# Interface variants of a minibinder against an ABM domain-containing protein

Target, an ABM domain-containing protein from Pseudomonadota: MSQPIKLVAMMDLKTDAWPNIAAAVEQCVTLSRQEPGNMSYTVNKDLDKADRIVFIECWANEAAIDEHNSTAHFQNLIKTVEPYLREPMQLLKLSEITTF

Starting minibinder, 94 residues: MSPEERARELAGRLKRALDGGRQIEFGRTSYDLSEAMVASDDPAEMAELAEGAVRDLVAHLPDASPRFQHMIEFAEFYLRSIVRALRSRAEALQ

A model of the two together, with the target as the first chain:
């Protein structure tokens, strides 16, 4: 069995970006949670860094991520957010360590 | 313009923006390219086009500024994901 894959996407936003992107973020979160391969999908504030939001996602496998990246709601999200990024988005692709 | 014709045009534009260091144009073009490729009825051609774009991105990475490297790395991740989806679609059509 393949292990679930976790994604952490960090977006450092320009000041006052949120009103311009909130609708696209809400749509992407709502629709991503409806994808068959999605196990969880949240957007979060970084409590220690103003204007950083962090997507924390869990997907059943890599094929589920590939399908997600092809969706209109994901493509709309990244196009909408791009002008408001201070830095290019940072992405971690993670597999849980379960053996100690 | 068909999604295929649009994708071929955008792939050329992406390479020119990459080579010219035009970061805003590169970012926008990469997203438009992905959209056109996904919309296409010829996923095998689009997968080959995307693989070519990935090779161009990888070849450019050592010479890119640190900020541009991050943009290129995300575009590479995204395009590799698209290649896999297109290859899967192409197999299903055979």
């Amino acid at each position: 069995m393949s292990q679930p894959i976790k994604l952490v996407a960090m977006m450092d936003l320009k000041t006052d970006a949120w009103p311009n992107i909130a609708a696209a973020v809400e749509q992407c979160v709502t629709l991503s949670r409806q994808e068959p391969g999605n196990m969880s999908y949240t957007v979060n504030k970084d409590l220690d860094k103003a204007d950083r939001i962090v997507f924390i996602e869990c997907w059943a496998n890599e094929a589920a991520i590939d399908e997600h990246n092809s969706t209109a709601h994901f493509q709309n999200l990244i196009k909408t957010v791009e002008p408001y990024l201070r830095e290019p988005m940072q992405l971690l692709k993670l597999s849980e360590i379960t053996t100690f | 313009m068909s999604p295929e014709e649009r994708a071929r045009e955008l792939a050329g534009r992406l390479k020119r923006a990459l080579d010219g260091g035009r970061q805003i144009e590169f970012g926008r073009t990469s997203y438009d390219l992905s959209e056109a490729m996904v919309a296409s009825d010829d996923p095998a051609e689009m997968a080959e086009l995307a693989e070519g774009a990935v090779r161009d991105l990888v070849a450019h990475l050592p010479d890119a500024s640190p900020r541009f490297q991050h943009m290129i790395e995300f575009a590479e991740f995204y395009l590799r994901s698209i290649v896999r989806a297109l290859r899967s679609r192409a197999e299903a059509l055979q």

The site comprised a helical stretch of the target, from Glu62 to Pro83, and the adjoining loop and strand through Leu91. It offered acidic side chains such as Glu62 and Asp66, the basic Lys79, and nonpolar surface around Phe74, Ile78, Pro88 and Met89. Binder helix 4 spanned the site, while helix 2 lay beside target Lys79 and Glu82.

All structures and effects on binding were computed rather than measured. Each variant was built on, and compared with, the best design so far, called the incumbent.

## Helix 4 across the target's loop and helical face

Arginine in place of His70, in binder helix 4, gave a predicted gain and was carried forward. Both side chains rested against target Pro88, so the contacts did not explain the difference, although a positive charge may suit a loop that also carries Glu87.

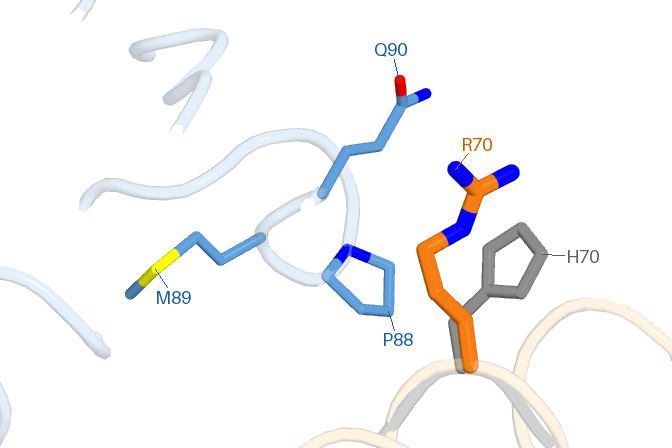
Arginine (orange) in place of binder His70 (gray), with target Pro88, Met89 and Gln90 in blue. The close-ups each come from a single predicted structure, whose polar contacts are dashed; the text follows the consensus of the predictions, so the two can differ.

With glutamine in place of Tyr78, further along helix 4, the modelled interaction got weaker, and the edit was dropped. Glutamine preserved the hydrogen bond to the backbone of target Asn69 but lost the bond to Gln75 and the ring's contact with target Phe74 and Ile78. Binder Ile82 also parted from target Ser70. A polar amide probably covered this nonpolar patch poorly.

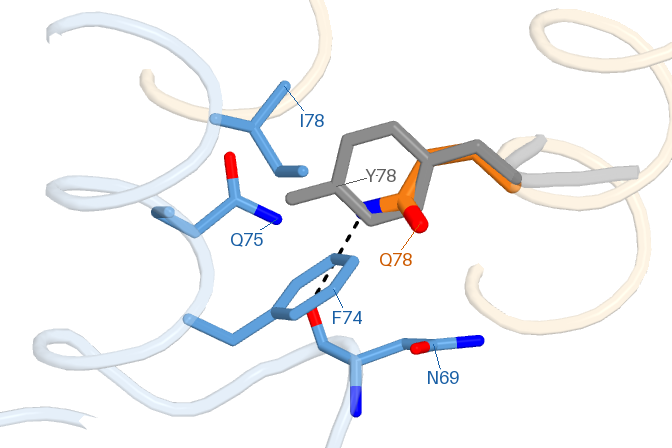
Glutamine in place of binder Tyr78, with target Asn69, Phe74, Gln75 and Ile78.

Tyrosine in place of Arg84, also in helix 4, caused a large predicted loss. Arginine had formed salt bridges with target Glu62 and Asp66, whereas the variant could not be placed reliably on the target. A rigid, uncharged ring may fit badly against these carboxylates. The incumbent stood.

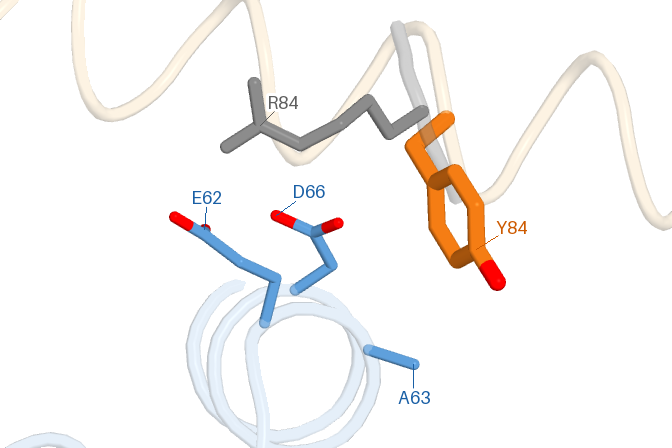
Tyrosine in place of binder Arg84, with target Glu62, Ala63 and Asp66.

Arginine in place of Ser88, late in helix 4, was expected to enhance affinity and joined the incumbent. Serine had made no persistent contact, but arginine reached target Ala63 and formed a salt bridge with Asp66. Its length and charge plausibly suited this acidic end of the site.

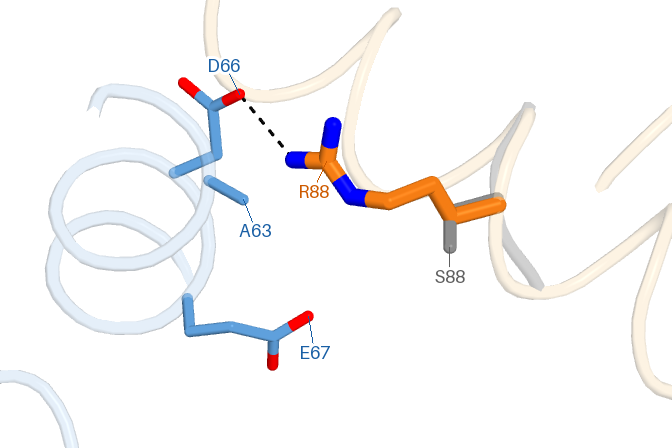
Arginine in place of binder Ser88, with target Ala63, Asp66 and Glu67.

A variant with leucine in place of Tyr78 and lysine in place of Arg84 roughly matched the incumbent in silico and was not kept. Leucine still touched target Asn69 and Phe74, without tyrosine's hydrogen bonds or its reach to Ile78, and lysine maintained the salt bridges to Glu62 and Asp66. Binder Arg88 left target Ala63, while binder Ser34, Glu35 and Val38 engaged target Gln75, perhaps offsetting the losses.

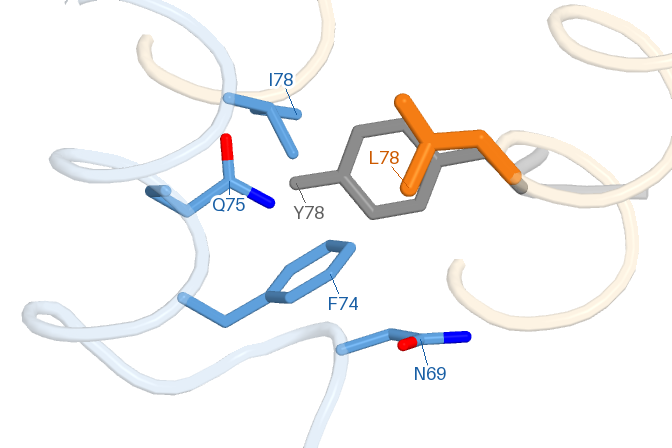
Leucine in place of binder Tyr78, with target Asn69, Phe74, Gln75 and Ile78.

Threonine in place of Ser81, combined with isoleucine in place of Arg88, underperformed severely in silico and was discarded. In the incumbent, Ser81 hydrogen-bonded from helix 4 to target Asp66 and Asn69, and Arg88 paired with Asp66. The variant's binding geometry was uncertain, so crowding at position 81 and lost charge at 88 both remained possible causes.

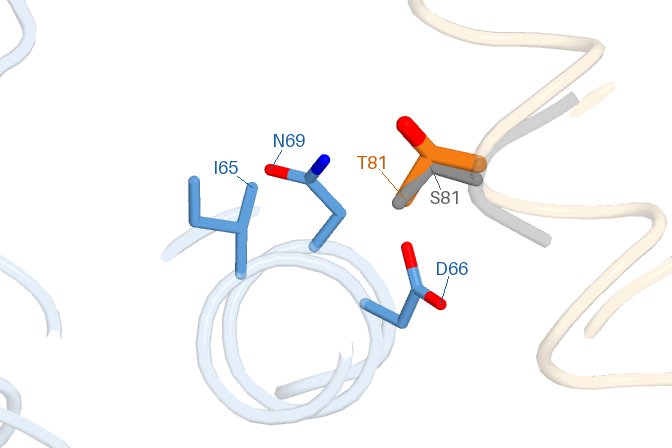
Threonine in place of binder Ser81, with target Ile65, Asp66 and Asn69.

## The patch around target Phe74 and Ile78, and its surroundings

Asparagine in place of Tyr31, in helix 2, left predicted affinity about the same, and the incumbent was retained. The ring had lain against target Ile78, Lys79 and Glu82, while asparagine reached only Lys79. Binder Phe74 picked up contact with target Ile78, which may have compensated.

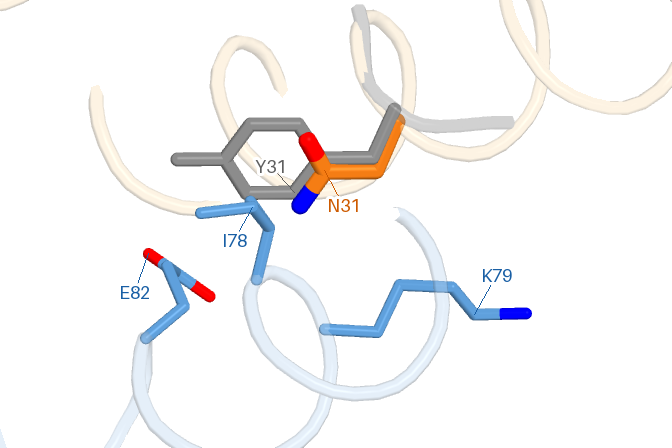
Asparagine in place of binder Tyr31, with target Ile78, Lys79 and Glu82.

The variant carrying glutamine in place of Tyr78 and methionine in place of Arg84 was expected to be a much weaker binder and was set aside. No dependable model of its complex emerged. Glutamine had already been unfavorable alone, and removing the charge that paired with target Glu62 and Asp66 probably compounded the loss of the ring.

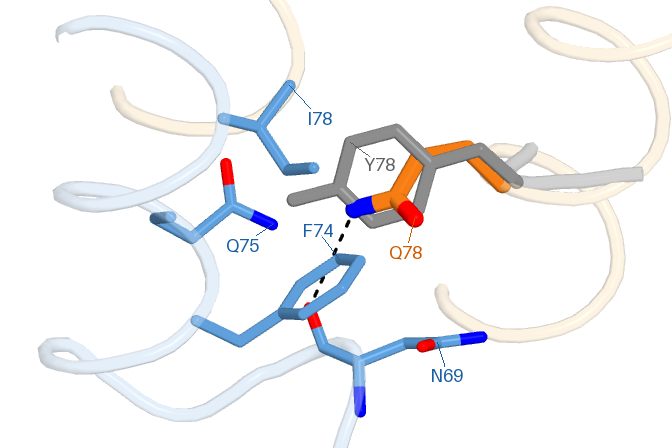
Glutamine in place of binder Tyr78, shown beside target Asn69, Phe74, Gln75 and Ile78.

Alanine in place of binder Phe74, in helix 4, together with lysine in place of Arg84, brought a large predicted loss, and neither edit was kept. Phenylalanine had lain against target Met89, but the variant's contacts could not be assigned. Because Lys84 had been tolerated alongside Leu78, loss of the aromatic ring was the likelier cause, though it was not tested alone.

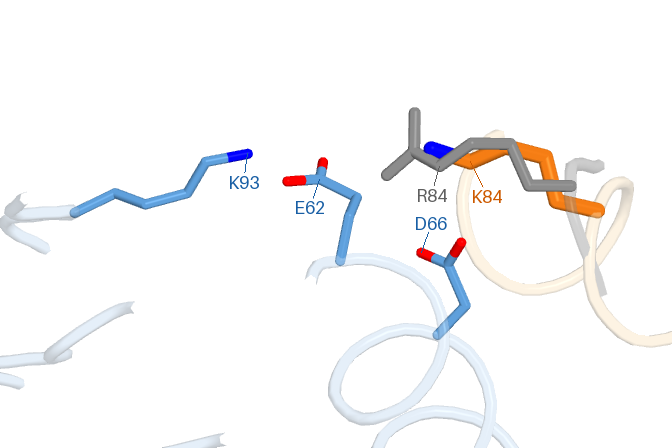
Lysine in place of binder Arg84, with target Glu62, Asp66 and Lys93.

With valine in place of both Tyr78 and Ala85 in helix 4, the variant outperformed the incumbent in silico and replaced it. Val78 touched only target Phe74, giving up tyrosine's hydrogen bonds, while Val85 extended alanine's contact with target Asp66 to Glu67 and Ser70. Binder Phe74 gained target Ile78, and binder Phe77 gained target Ile65 and Asn69. Binder Arg84 no longer pressed against target Glu62 or sat near the like-charged Lys93, and Arg88 left target Ala63. The pair may have let the helix seat more snugly, but neither edit could be credited alone.

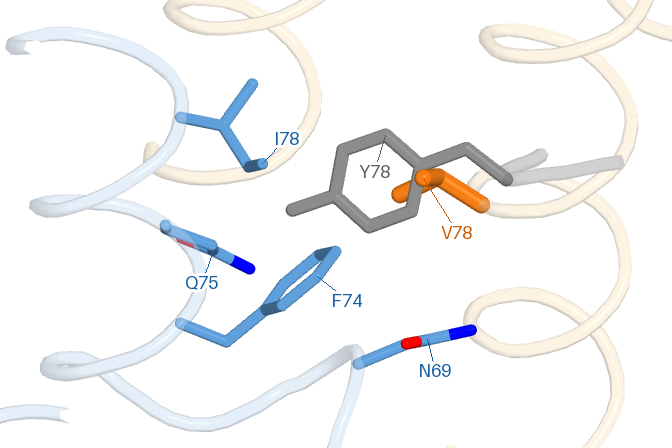
Valine in place of binder Tyr78, with target Asn69, Phe74, Gln75 and Ile78.

Serine in place of Arg70, with methionine in place of Val78, was expected to reduce affinity and was rejected. Serine still met target Pro88 but lacked the salt bridge that Arg70 made with target Glu87 in this incumbent. Methionine touched target Asn69 as well as Phe74. The lost charge, the added bulk or both could have been responsible.

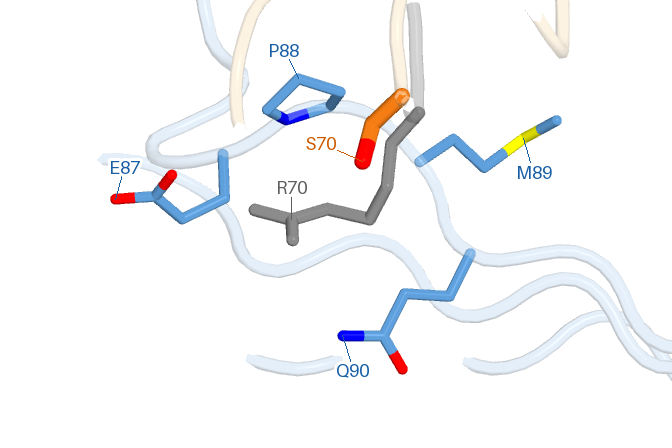
Serine in place of binder Arg70, with target Glu87, Pro88, Met89 and Gln90.

## Helix 2 beside target Glu82

Glutamine in place of Arg28, in helix 2, made little difference to the modelled interaction, so arginine stayed. A salt bridge with target Glu82 gave way to a glancing contact. That ion pair may have contributed little, as is common where water competes for the charges.

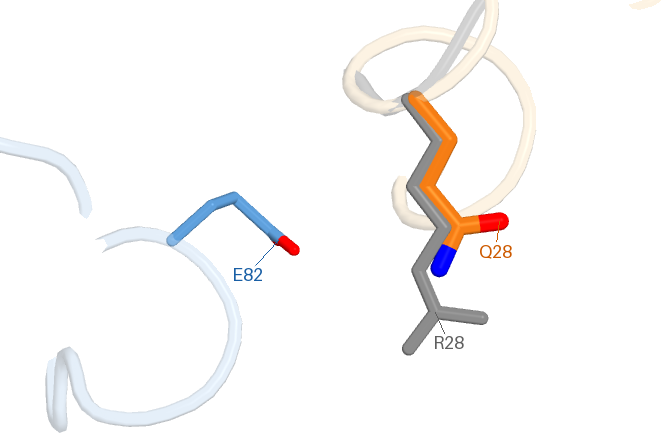
Glutamine in place of binder Arg28, with target Glu82.

Alanine in place of Gly27 and asparagine in place of Tyr31 together yielded a predicted gain and became part of the incumbent. Alanine grazed target Glu82, where glycine had made no lasting contact, and asparagine again touched only Lys79. Binder Arg28 settled against Glu82, while Arg88 lost its salt bridge to target Asp66. Since Asn31 alone had been neutral on an earlier incumbent, alanine's greater helix propensity may have helped, by itself or in combination.

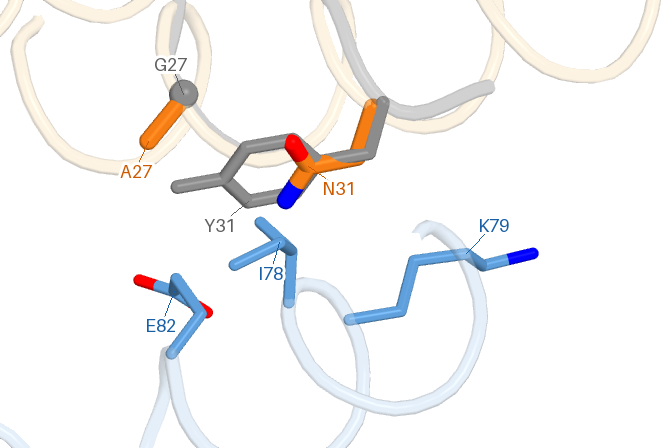
Asparagine in place of binder Tyr31 and alanine in place of Gly27, with target Ile78, Lys79 and Glu82.

## The face around target Asp66 and the rim of the site

Predicted affinity held about level with asparagine in place of Arg84, and the incumbent was unchanged. The salt bridges to target Glu62 and Asp66 disappeared, but the short amide lay against Asp66 and hydrogen-bonded to it. A positive charge here was apparently dispensable in this background.

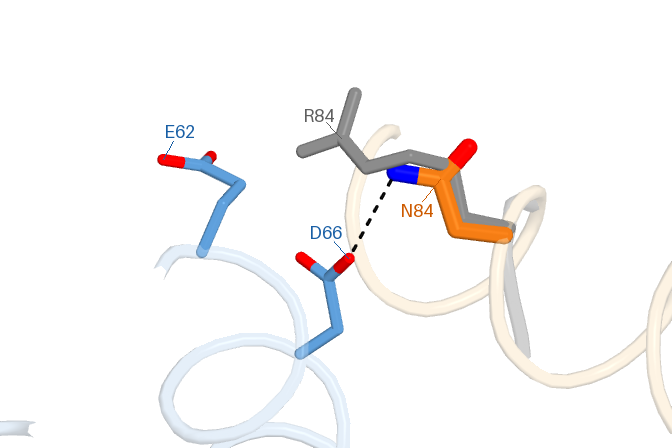
Asparagine in place of binder Arg84, with target Glu62 and Asp66.

Methionine in place of Arg88 was about neutral in silico and was not adopted. Arginine had by now paired with target Glu67, whereas methionine found no stable partner. The earlier benefit of arginine may have depended on its former contacts with target Ala63 and Asp66.

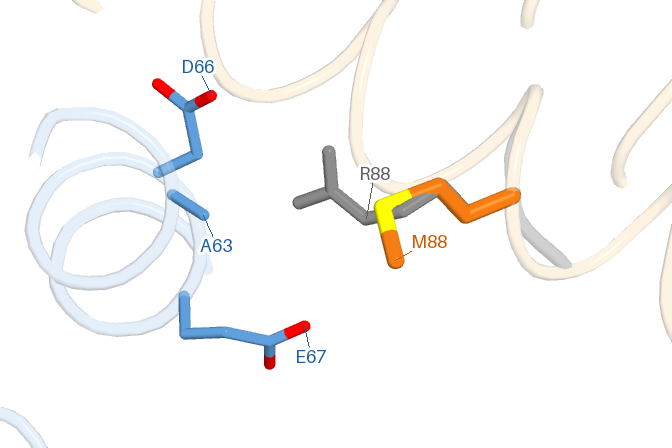
Methionine in place of binder Arg88, with target Ala63, Asp66 and Glu67.

The variant with lysine in place of Ile24, in helix 2, was expected to bind about as well as the incumbent, which stayed. Isoleucine had only brushed target Glu82. Lysine sat near the like-charged target Lys14, and binder Arg28 lost its packing and salt bridge with Glu82, again suggesting a forgiving edge of the interface.

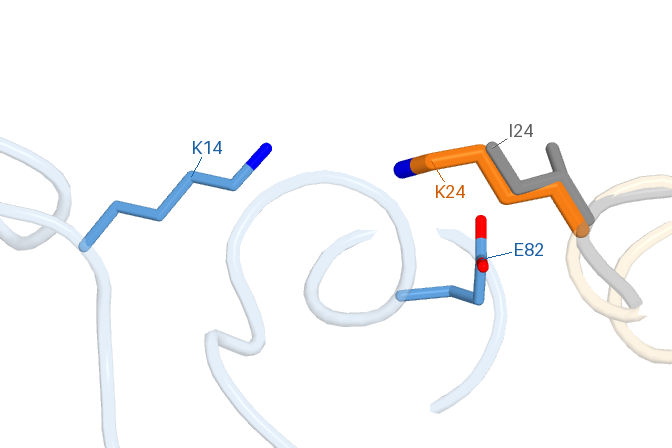
Lysine in place of binder Ile24, with target Lys14 and Glu82.

Threonine in place of Arg84 produced no clear predicted change and was not carried forward. It remained against target Asp66 without arginine's salt bridges or reach to Glu62. As with asparagine, a compact polar side chain appeared sufficient.

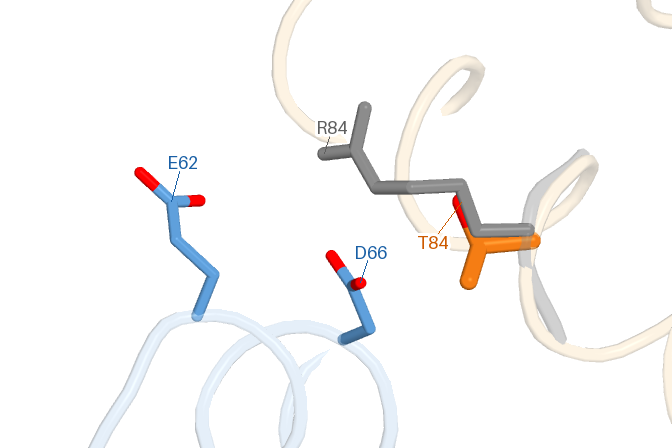
Threonine in place of binder Arg84, with target Glu62 and Asp66.

With isoleucine in place of Phe77 and asparagine in place of Ser81, a turn apart on helix 4, the modelled interaction got far weaker, and the incumbent stood. Phe77 had covered target Ile65, Asn69 and Leu91, and Ser81 had hydrogen-bonded to target Asp66 and Asn69. The variant had no trustworthy bound arrangement. Reduced nonpolar coverage or crowding at position 81 could each have contributed.

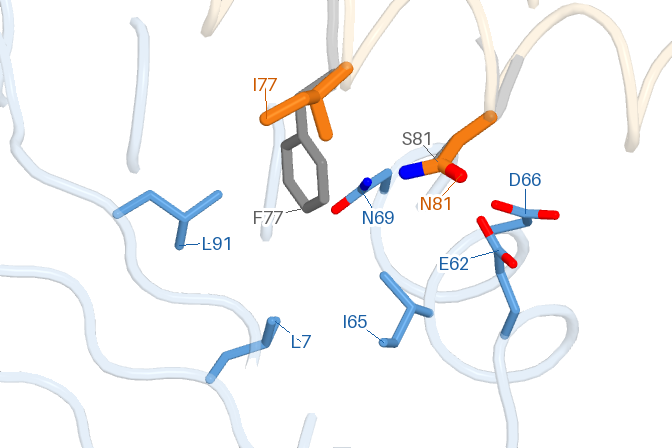
Asparagine in place of binder Ser81 and isoleucine in place of Phe77, overlaid on the incumbent's pose, with target Ile65, Asp66, Asn69 and Leu91.

Lysine in place of Arg84, this time alone, performed on a par with the incumbent in silico and was not retained. It kept the packing and salt bridge with target Asp66 but lost Glu62. This tolerance supported the inference that removing binder Phe74 had driven the loss when those edits were paired.

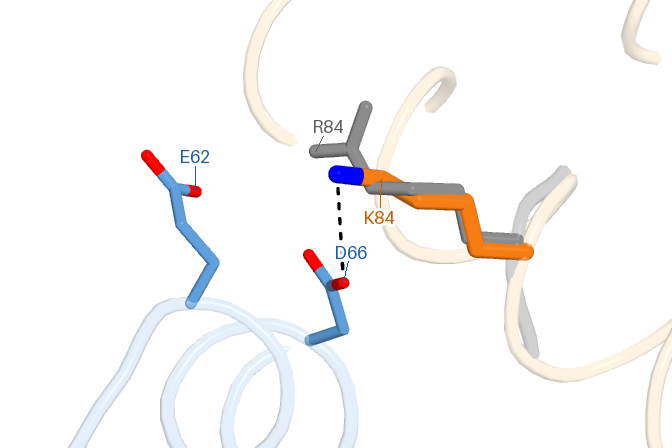
Lysine in place of binder Arg84, with target Glu62 and Asp66.

## The interface as a whole

The best design carried Ala27, Asn31, Arg70, Val78, Val85 and Arg88. It was expected to be a much stronger binder than the start, and its interface was modelled with confidence.

Final minibinder: MSPEERARELAGRLKRALDGGRQIEFARTSNDLSEAMVASDDPAEMAELAEGAVRDLVAHLPDASPRFQRMIEFAEFVLRSIVRVLRRRAEALQ

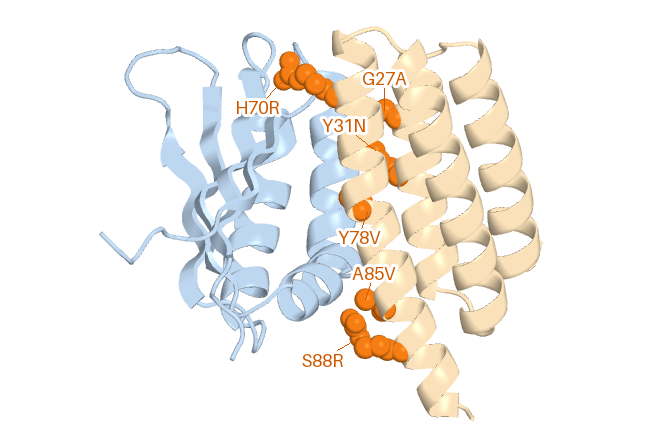
The final complex, with the target in pale blue, the binder in pale orange and side chains that differ from the start as orange spheres.

The predictions favored a binder whose helix 4 carried the interface: aromatic Phe74 against target Ile78 and Met89, aromatic Phe77 against target Ile65 and Leu91, and a small Ser81 hydrogen-bonding to target Asp66 and Asn69. Every variant that removed either ring or enlarged Ser81 suffered a large predicted loss, although each included a second edit. Compact nonpolar valines at binder positions 78 and 85 were favored as a pair, as were Ala27 and Asn31 on helix 2. Binder Asp32 and Glu35 formed salt bridges with target Lys79 but were never varied.

Arginine was favored at binder position 70, beside the target loop, and at 88, where it later became replaceable. Positions 24 and 28 tolerated the edits tried, and position 84 accepted arginine, lysine, asparagine or threonine against target Asp66 in the final background. The predictions argued against tyrosine at 84 and against glutamine at 78, especially together with methionine at 84.